Our target was an oxidoreductase from Actinomycetes, and our binder a 75-residue minibinder.

Target sequence: MPTHSNAQLAGRTAIVTGAGRGIGESIAVTLADRGAEVMVVGRSLEPLNATVAAIEAKGGQAFAVPADISTSADVAVAVEAAMRRWGRIDVLVNNAAIFDEPPFFDLDEETFSTTFGINVTGTFLLSQAVARHMAAAGKGSIVHISSIDALGADGPFTAYTATKAAVVSLARTMTMELAPLGIRVNCVAPGFVNTDMVHKTSTPNVLDHMLNDFTRVPMRRLVEPEEIGAAVAFLASDDASAITGINLVVDGGLTSNLFVMETLPEPMIPLGENS

Starting binder: MNEEQEEAIEELTEEFIETLREEGFSEEEVEFYVREMTFLIIRMFDFNEDGDVKPENLRKLVKYLIRQIIAARKQ

Here is the predicted structure of the unmutated complex.
């Protein structure tokens, strides 16, 4: 007998935005590993084709659609492609985002507006268009990729953090209106994730700290991209049938740590050791 | 991440370290602040769809961090 694959999403169709790299690519690969056919969406076709190739190399099914989800025209193109290929859309993962801004006093109106246009307006437009088809089918799951930045600030990131709080709020409102139609809407909030960028941008000492004893994070490590994918797959699946309107934090306990242990300038003896 | 971005990060990291050393920070303090800077840079890239982070914004972030770190020490 063959070993069981995780067929949690067998026969499902899923759209994943921002799927050409990083967390979005890993989400797409994970959903495909779980039996979904995946449409990968992003602004640049070449990275999307690489994600498709990775899925196909593992025996999964995927295809790419280049689209800028901040425009109604490109949203229509993406949804039409999905409906032409599948006739139904079971899962939408809104991962596409931009995060490119200077500190508060250098942040101009155009950058602020562009960030909202992609992260919030784009999330709304694609969700609305997809939800019309999910409502007609009487079933669907929408997952927004939020951030721990929806919960607290980790840097001088005015526009980005505001958009991630808006995305979490969208999930709650969408739950109220869409749940009666058989559509669930949830968020996944990643913390610090072990992506290629960690390896490319870290000095040897910083890399060793993040990989081996990341004291800022209670689990002492980065979250793996596959752990984000697994959380998304769970929320997309029927195992989450009563779960809607939540922001599921996947951060190794980071945002549960209001504590001073890592932020103190000098080492402390761990509590409880002196008994 | 393209060559221009990679070169900018390398140059900014060196400038960050050198500036803090010139301001009298210990190697332990410099290492701590390099971690903090690195965390923020990684987040900008990982949560940006195409990794389209402008080197200008990286420079503004690093300059901001240096200013804040130096200011906090003078208190």
């Amino acid at each position: 007998m063959p070993t069981h694959s995780n067929a949690q999403l067998a026969g499902r169709t899923a759209i994943v935005t921002g799927a050409g790299r990083g967390i979005g690519e890993s989400i797409a690969v994970t959903l495909a590993d779980r039996g979904a056919e995946v449409m990968v969406v992003g602004r640049s076709l070449e990275p999307l084709n690489a994600t498709v190739a990775a899925i196909e190399a593992k025996g999964g099914q995927a295809f790419a659609v280049p689209a800028d989800i901040s425009t109604s025209a490109d949203v229509a193109v993406a949804v039409e492609a999905a409906m032409r290929r599948w006739g139904r859309i079971d899962v939408l993962v809104n991962n596409a985002a931009i995060f490119d801004e200077p500190p508060f006093f250098d942040l101009d109106e155009e950058t602020f507006s562009t960030t909202f246009g992609i992260n919030v307006t784009g999330t709304f437009l694609l969700s609305q268009a997809v939800a019309r088809h999910m409502a007609a089918a009487g079933k669907g799951s929408i997952v927004h990729i939020s951030s721990i930045d929806a919960l607290g600030a980790d840097g001088p990131f005015t526009a980005y953090t505001a958009t991630k709080a808006a995305v979490v709020s969208l999930a709650r409102t969408m739950t109220m209106e869409l749940a009666p139609l058989g559509i669930r809407v949830n968020c996944v909030a990643p913390g610090f994730v072990n992506t290629d960028m960690v390896h490319k941008t870290s000095t040897p000492n910083v890399l060793d700290h993040m990989l081996n004893d990341f004291t800022r994070v209670p689990m002492r490590r980065l979250v793996e991209p596959e752990e984000i994918g697994a959380a998304v797959a769970f929320l997309a699946s029927d195992d989450a049938s009563a779960i809607t309107g939540i922001n599921l934090v996947v951060d190794g306990g980071l945002t549960s740590n209001l504590f001073v242990m890592e932020t103190l300038p000098e080492p402390m003896i761990p509590l409880g050791e002196n008994s | 991440m393209n060559e221009e971005q990679e070169e900018a990060i390398e140059e900014l990291t060196e400038e960050f370290i050198e500036t803090l050393r010139e301001e009298g920070f210990s190697e332990e303090e410099v290492e701590f602040y390099v971690r903090e800077m690195t965390f923020l840079i990684i987040r900008m890239f990982d949560f940006n769809e195409d990794g389209d982070v402008k080197p200008e914004n990286l420079r503004k972030l690093v300059k901001y961090l240096i200013r804040q770190i130096i200011a906090a020490r003078k208190q």

The site combined a hydrophobic stretch of the target, including Phe192, Val198 and Met210, with loops bearing Phe99, Asp154, Arg21 and Arg43. The binder met it mainly through its second helix and the following loop. Nothing here was measured: every structure and outcome was a computer prediction.

## Mutant 1

In the presence of T38A, I42L, F47W and N48G, predicted binding appeared diminished. Binder Trp47 added a hydrogen bond to target Tyr160, but Gly48 lost its hold on target Ile98 and Phe99, and Ala38 hardly reached the surface. Those losses may have outweighed the gain, or tryptophan may have been too bulky.

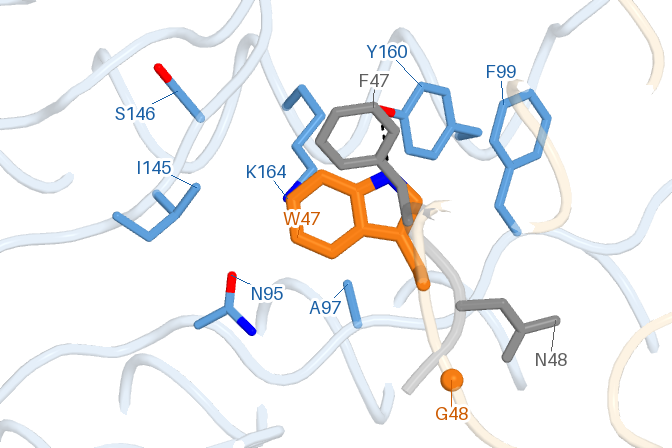
F47W and N48G near target Phe99, Tyr160 and Lys164, with old side chains gray, new ones orange and target residues blue. In every panel, a dashed line is a polar contact in that particular model; the text counts only contacts that most of the models share.

## Mutant 2

After M1I, T13Y and K60M, modelled binding was tentatively reduced. Binder Ile1 kept target Met197 but lost Lys200 and Thr201, although Tyr13 gained a hydrogen bond to the Thr201 backbone. Met60 kept the lysine's contacts, yet removed a positive charge beside target Asp106, a possible cost.

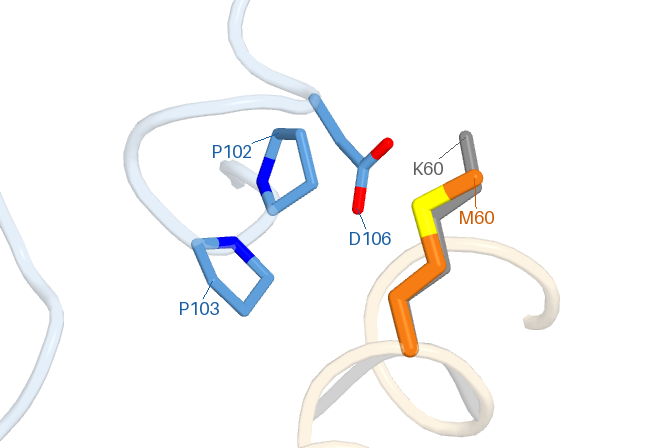
K60M beside target Pro102, Pro103 and Asp106.

## Mutant 3

Together, E31L, T38Q, R43M and F47A were expected to raise affinity, and this mutant became the incumbent. Binder Leu31 settled against target Asn205 and Val206, while Gln38 hydrogen-bonded to the backbone of target Thr201 and Thr203.

Surprisingly, binder Met43 gave up the arginine's salt bridges to target Asp149 and Asp154, and Ala47 touched less than phenylalanine had. Burying a charge costs hydration, so those bridges may have been worth less than they looked.

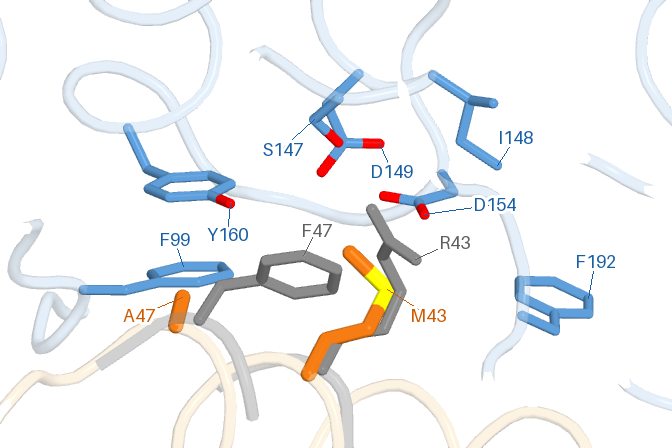
R43M and F47A among target Phe99, Asp149, Asp154, Tyr160 and Phe192.

## Mutant 4

The binder with F39M, L40S, I42A and F45L was a stronger predicted hit than the incumbent, and succeeded it. Binder Met39 still lay against target Phe192, Val198 and Met210, and Ala42 and Leu45 kept their predecessors' partners. Ser40 retained only target Phe157. Smaller or more flexible side chains may have let the helix seat more comfortably.

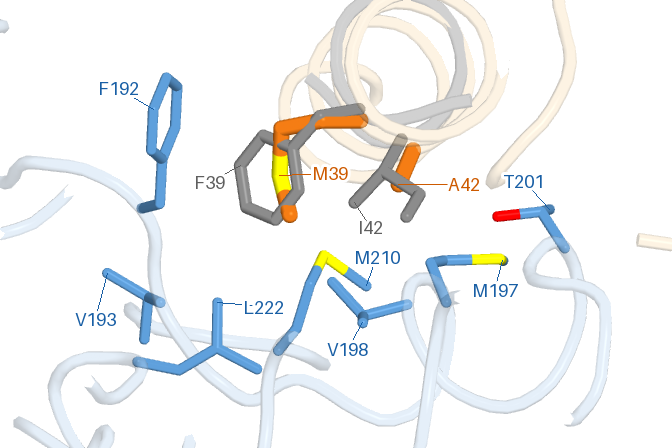
F39M and I42A near target Phe192, Met197, Val198 and Met210.

## Mutant 5

With M39L, A42R, L45W and N57R, predicted binding appeared greatly diminished. No reliable bound arrangement emerged, so there were no new contacts to inspect. Binder Ala42 had faced target Met197 and Val198, plausibly a poor home for a long, charged arginine, but any of the four replacements could have contributed.

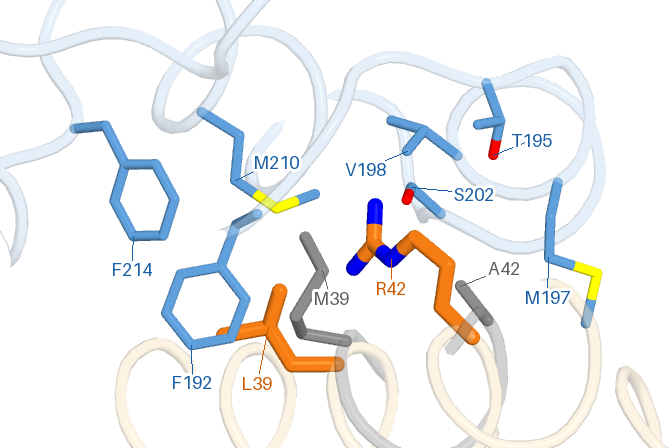
A42R and M39L with target Phe192, Met197, Val198 and Met210.

## Mutant 6

Modelled binding tentatively improved after E28K, L31F and N48S, and all three were carried forward. Binder Phe31 kept target Asn205 and Val206 and added His209, a reasonable partner for an aromatic ring. Ser48 preserved the asparagine's contacts, while Lys28 made no lasting ones. Binder Arg35 also gained a salt bridge to target Glu262.

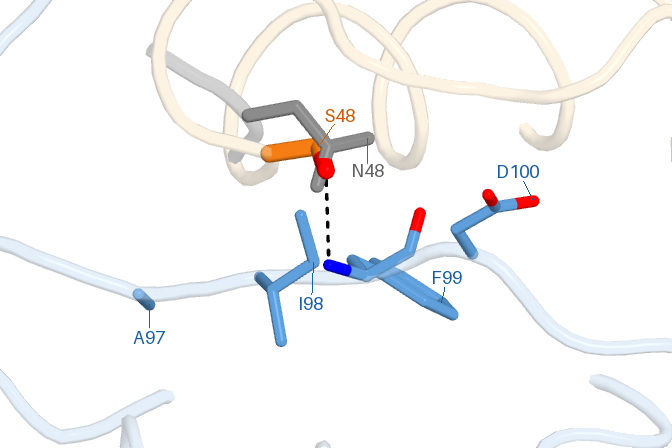
N48S beside target Ala97, Ile98, Phe99 and Asp100.

## Mutant 7

The combination of R35A, Q38L and M43K was expected to lower affinity. Binder Arg35 had spanned target Val206, His209, Met210 and Phe214; alanine reached only Met210. Leu38 lost the hydrogen bonds to target Thr203. Lys43 restored salt bridges to target Asp149 and Asp154, but these did not rescue the mutant.

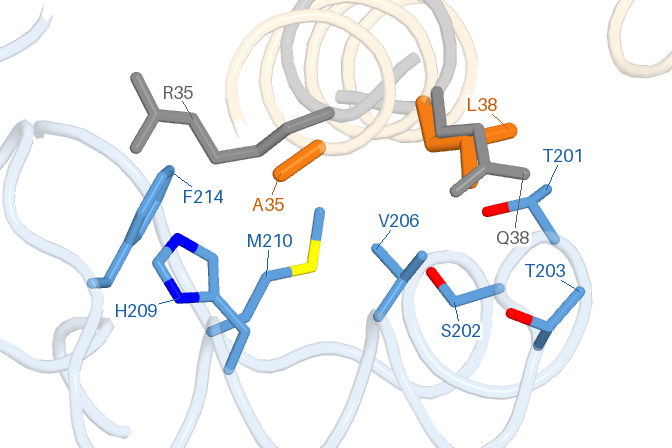
R35A and Q38L near target Thr203, Val206, His209, Met210 and Phe214.

## Mutant 8

Carrying F32L, G51Y and D52H, the binder was a comparable predicted hit, and the incumbent stayed. Binder Leu32 still touched target Glu262, and Tyr51 gained contact with target Arg21 and Met197. However, binder positions 50 and 52 both lost their salt bridges to target Arg43. Gains and losses may have cancelled.

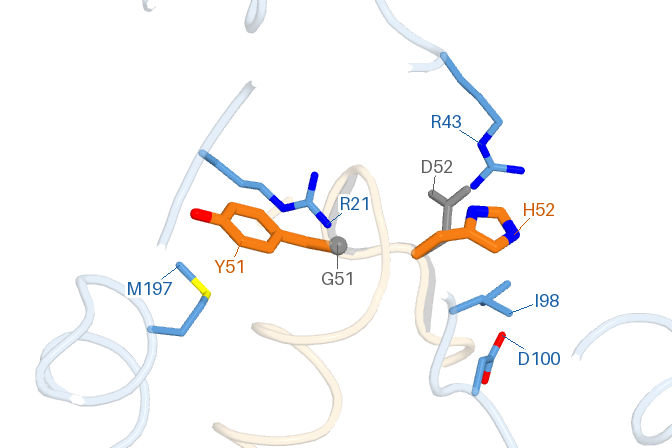
D52H and G51Y near target Arg21, Arg43 and Met197.

## Mutant 9

In the presence of Q38T, M39F and A47F, modelled binding appeared weaker. All three restored starting residues. Binder Thr38 bonded to target Thr201 but lost Thr203, and Phe39 traded target Met210 and Phe214 for Leu222. Phe47 regained target Ile23, so reaching further into the site was not enough.

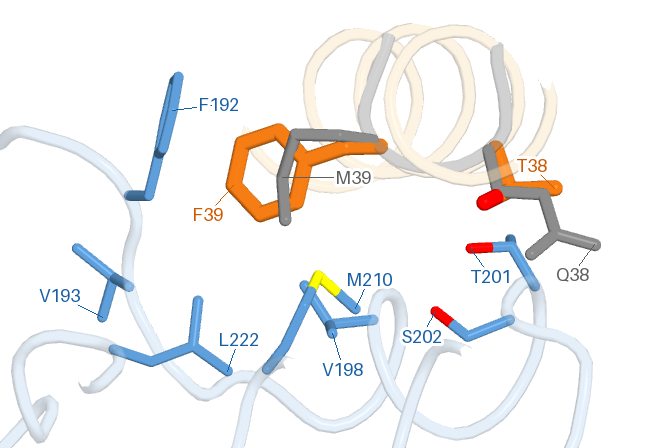
M39F and Q38T near target Phe192, Val198, Thr201, Met210 and Leu222.

## Mutant 10

After K28E, F32Y, R35E and Y64W, predicted binding was tentatively unchanged, and the incumbent remained. Binder Glu35 lost the salt bridge to target Glu262, yet still lay along Val206, Met210 and Phe214 and hydrogen-bonded to His209. This suggested that reach and hydrogen bonding mattered more here than charge.

Binder Tyr32 shifted to target His209, Trp64 kept the tyrosine's proline partners, and position 28 still had no steady contact.

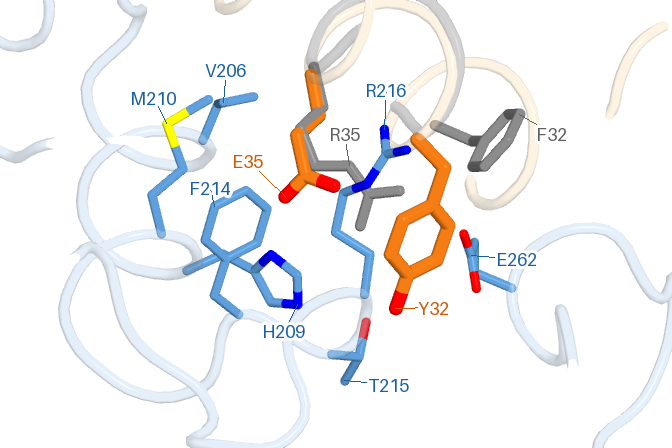
R35E and F32Y near target Val206, His209, Phe214 and Glu262.

## Mutant 11

Introducing K28Y, F31Y, E36R and L45F was expected to lower affinity. Binder Arg36 swapped the glutamate's salt bridge with target Arg216 for one with Asp154, and Tyr31 added a hydrogen bond to target His209. Phe45 kept the leucine's partners, while Tyr28 only grazed the target. These contacts did not clearly explain the decline.

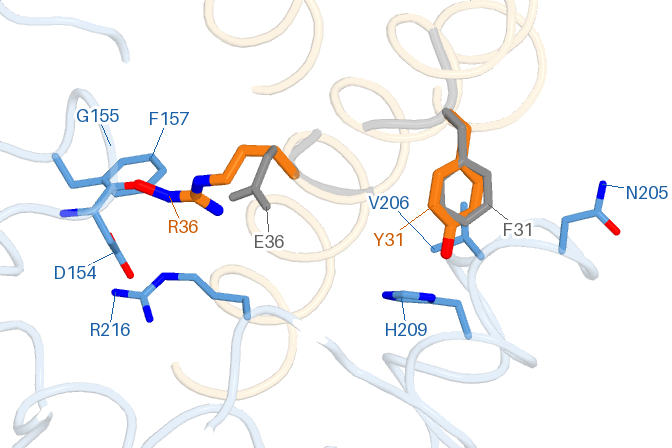
F31Y and E36R near target Asp154, His209 and Arg216.

## Mutant 12

The binder with R35A, M39F and A47F was a weaker predicted hit than the incumbent. Binder Ala35 touched only target Val206, Phe39 lost target Phe214, and Phe47 again reached target Ile23. The two phenylalanines had now accompanied a decline twice, as had Ala35, though none was tested alone.

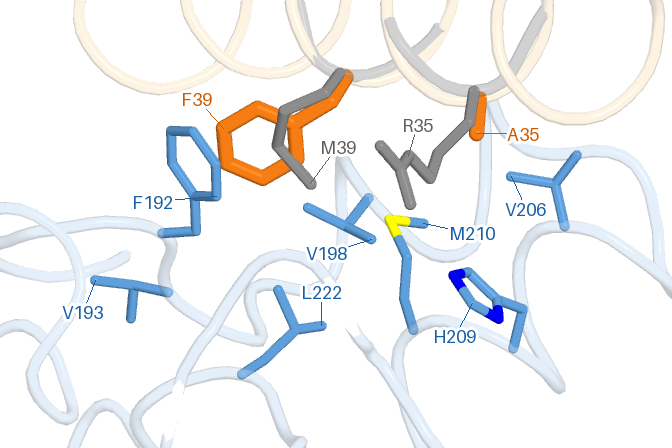
R35A and M39F near target Phe192, Val198, Val206, His209 and Met210.

## Mutant 13

With F31H, V34A, D50Y and G51D, predicted binding appeared diminished. Binder His31 kept target Asn205 but lost Val206 and His209, and Ala34 remained peripheral. Tyr50 gave up a salt bridge to target Arg43 and a hydrogen bond to Ser44. A new bridge from binder Asp51 to target Arg21 apparently could not compensate.

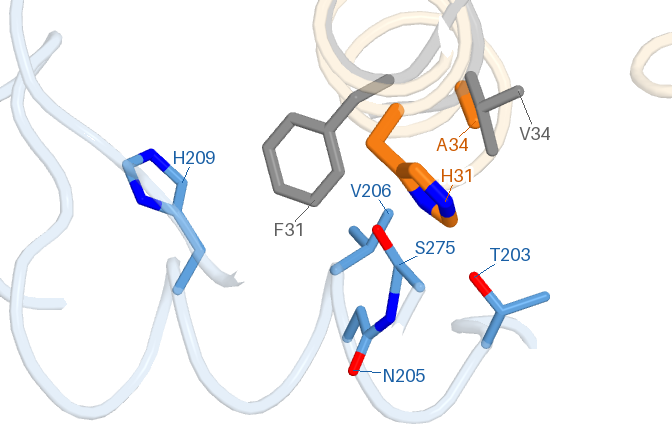
F31H and V34A near target Thr203, Asn205, Val206 and His209.

## Mutant 14

Following R35Y, M43T, L45I and E49P, modelled binding was sharply reduced. Binder Glu49 had gripped target Arg43 through a salt bridge and hydrogen bonds, and had bonded backbone to backbone with Ala97. Proline, with neither a charge nor a backbone NH, lost all of this, a plausible source of the damage.

Binder Tyr35 also lost the hydrogen bond to target His209, and Thr43 left target Asp154 and Phe192 for Phe99. Ile45 kept the leucine's contacts.

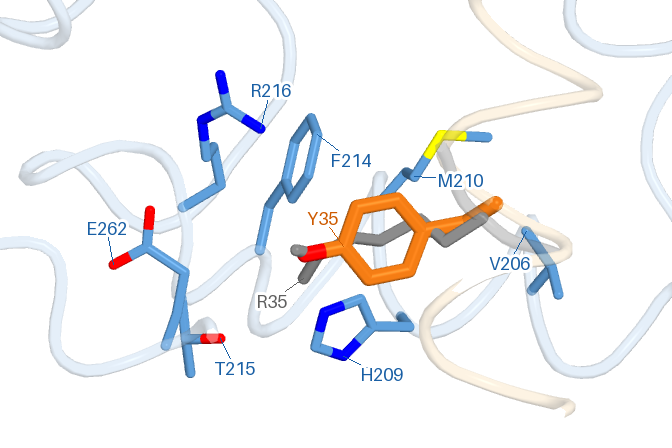
R35Y among target Val206, His209, Met210, Phe214 and Glu262.

## What this target asked for

The best design was mutant 6, with a confidently modelled interface and predicted binding far better than at the start. It carried E28K, E31F, T38Q, F39M, L40S, I42A, R43M, F45L, F47A and N48S.

Final binder: MNEEQEEAIEELTEEFIETLREEGFSEKEVFFYVREMQMSIAMMLDASEDGDVKPENLRKLVKYLIRQIIAARKQ

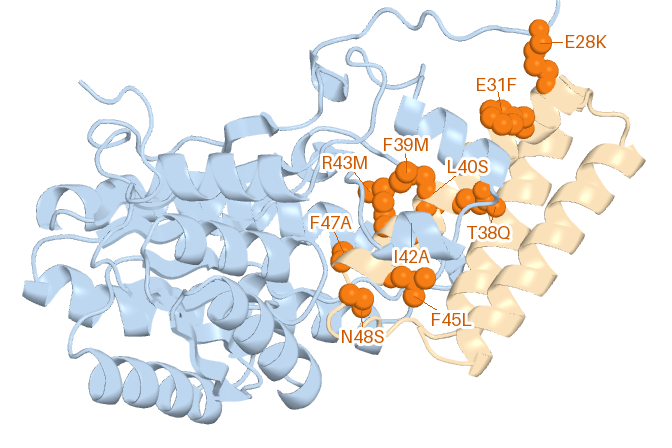
The final complex, with the target pale blue, the binder pale orange and side chains differing from the start as orange spheres.

Because replacements always came in groups, the preferences at single positions remained inferences. Along the binder's second helix, the predictions favored phenylalanine at 31 against target Val206 and His209, a long side chain at 35 able to hydrogen-bond to His209, and glutamine at 38 for Thr203. Near target Phe192, they favored flexible methionines at binder 39 and 43, with small residues at 40, 42 and 47 and leucine at 45.

In the binder's loop, they favored serine at 48 against target Ile98 and Phe99, and acidic residues facing target Arg43, especially Glu49. The third helix contributed contacts with target Asp100, Pro102, Pro103 and Pro156 through binder Asn57, Lys60, Leu61 and Tyr64.

The predictions argued against aromatic bulk at binder 39 or 47, arginine at 42, a positive charge at 43, alanine at 35 and proline at 49. Overall, they favored a helix with modest, largely uncharged side chains at its center, held by polar contacts on either side.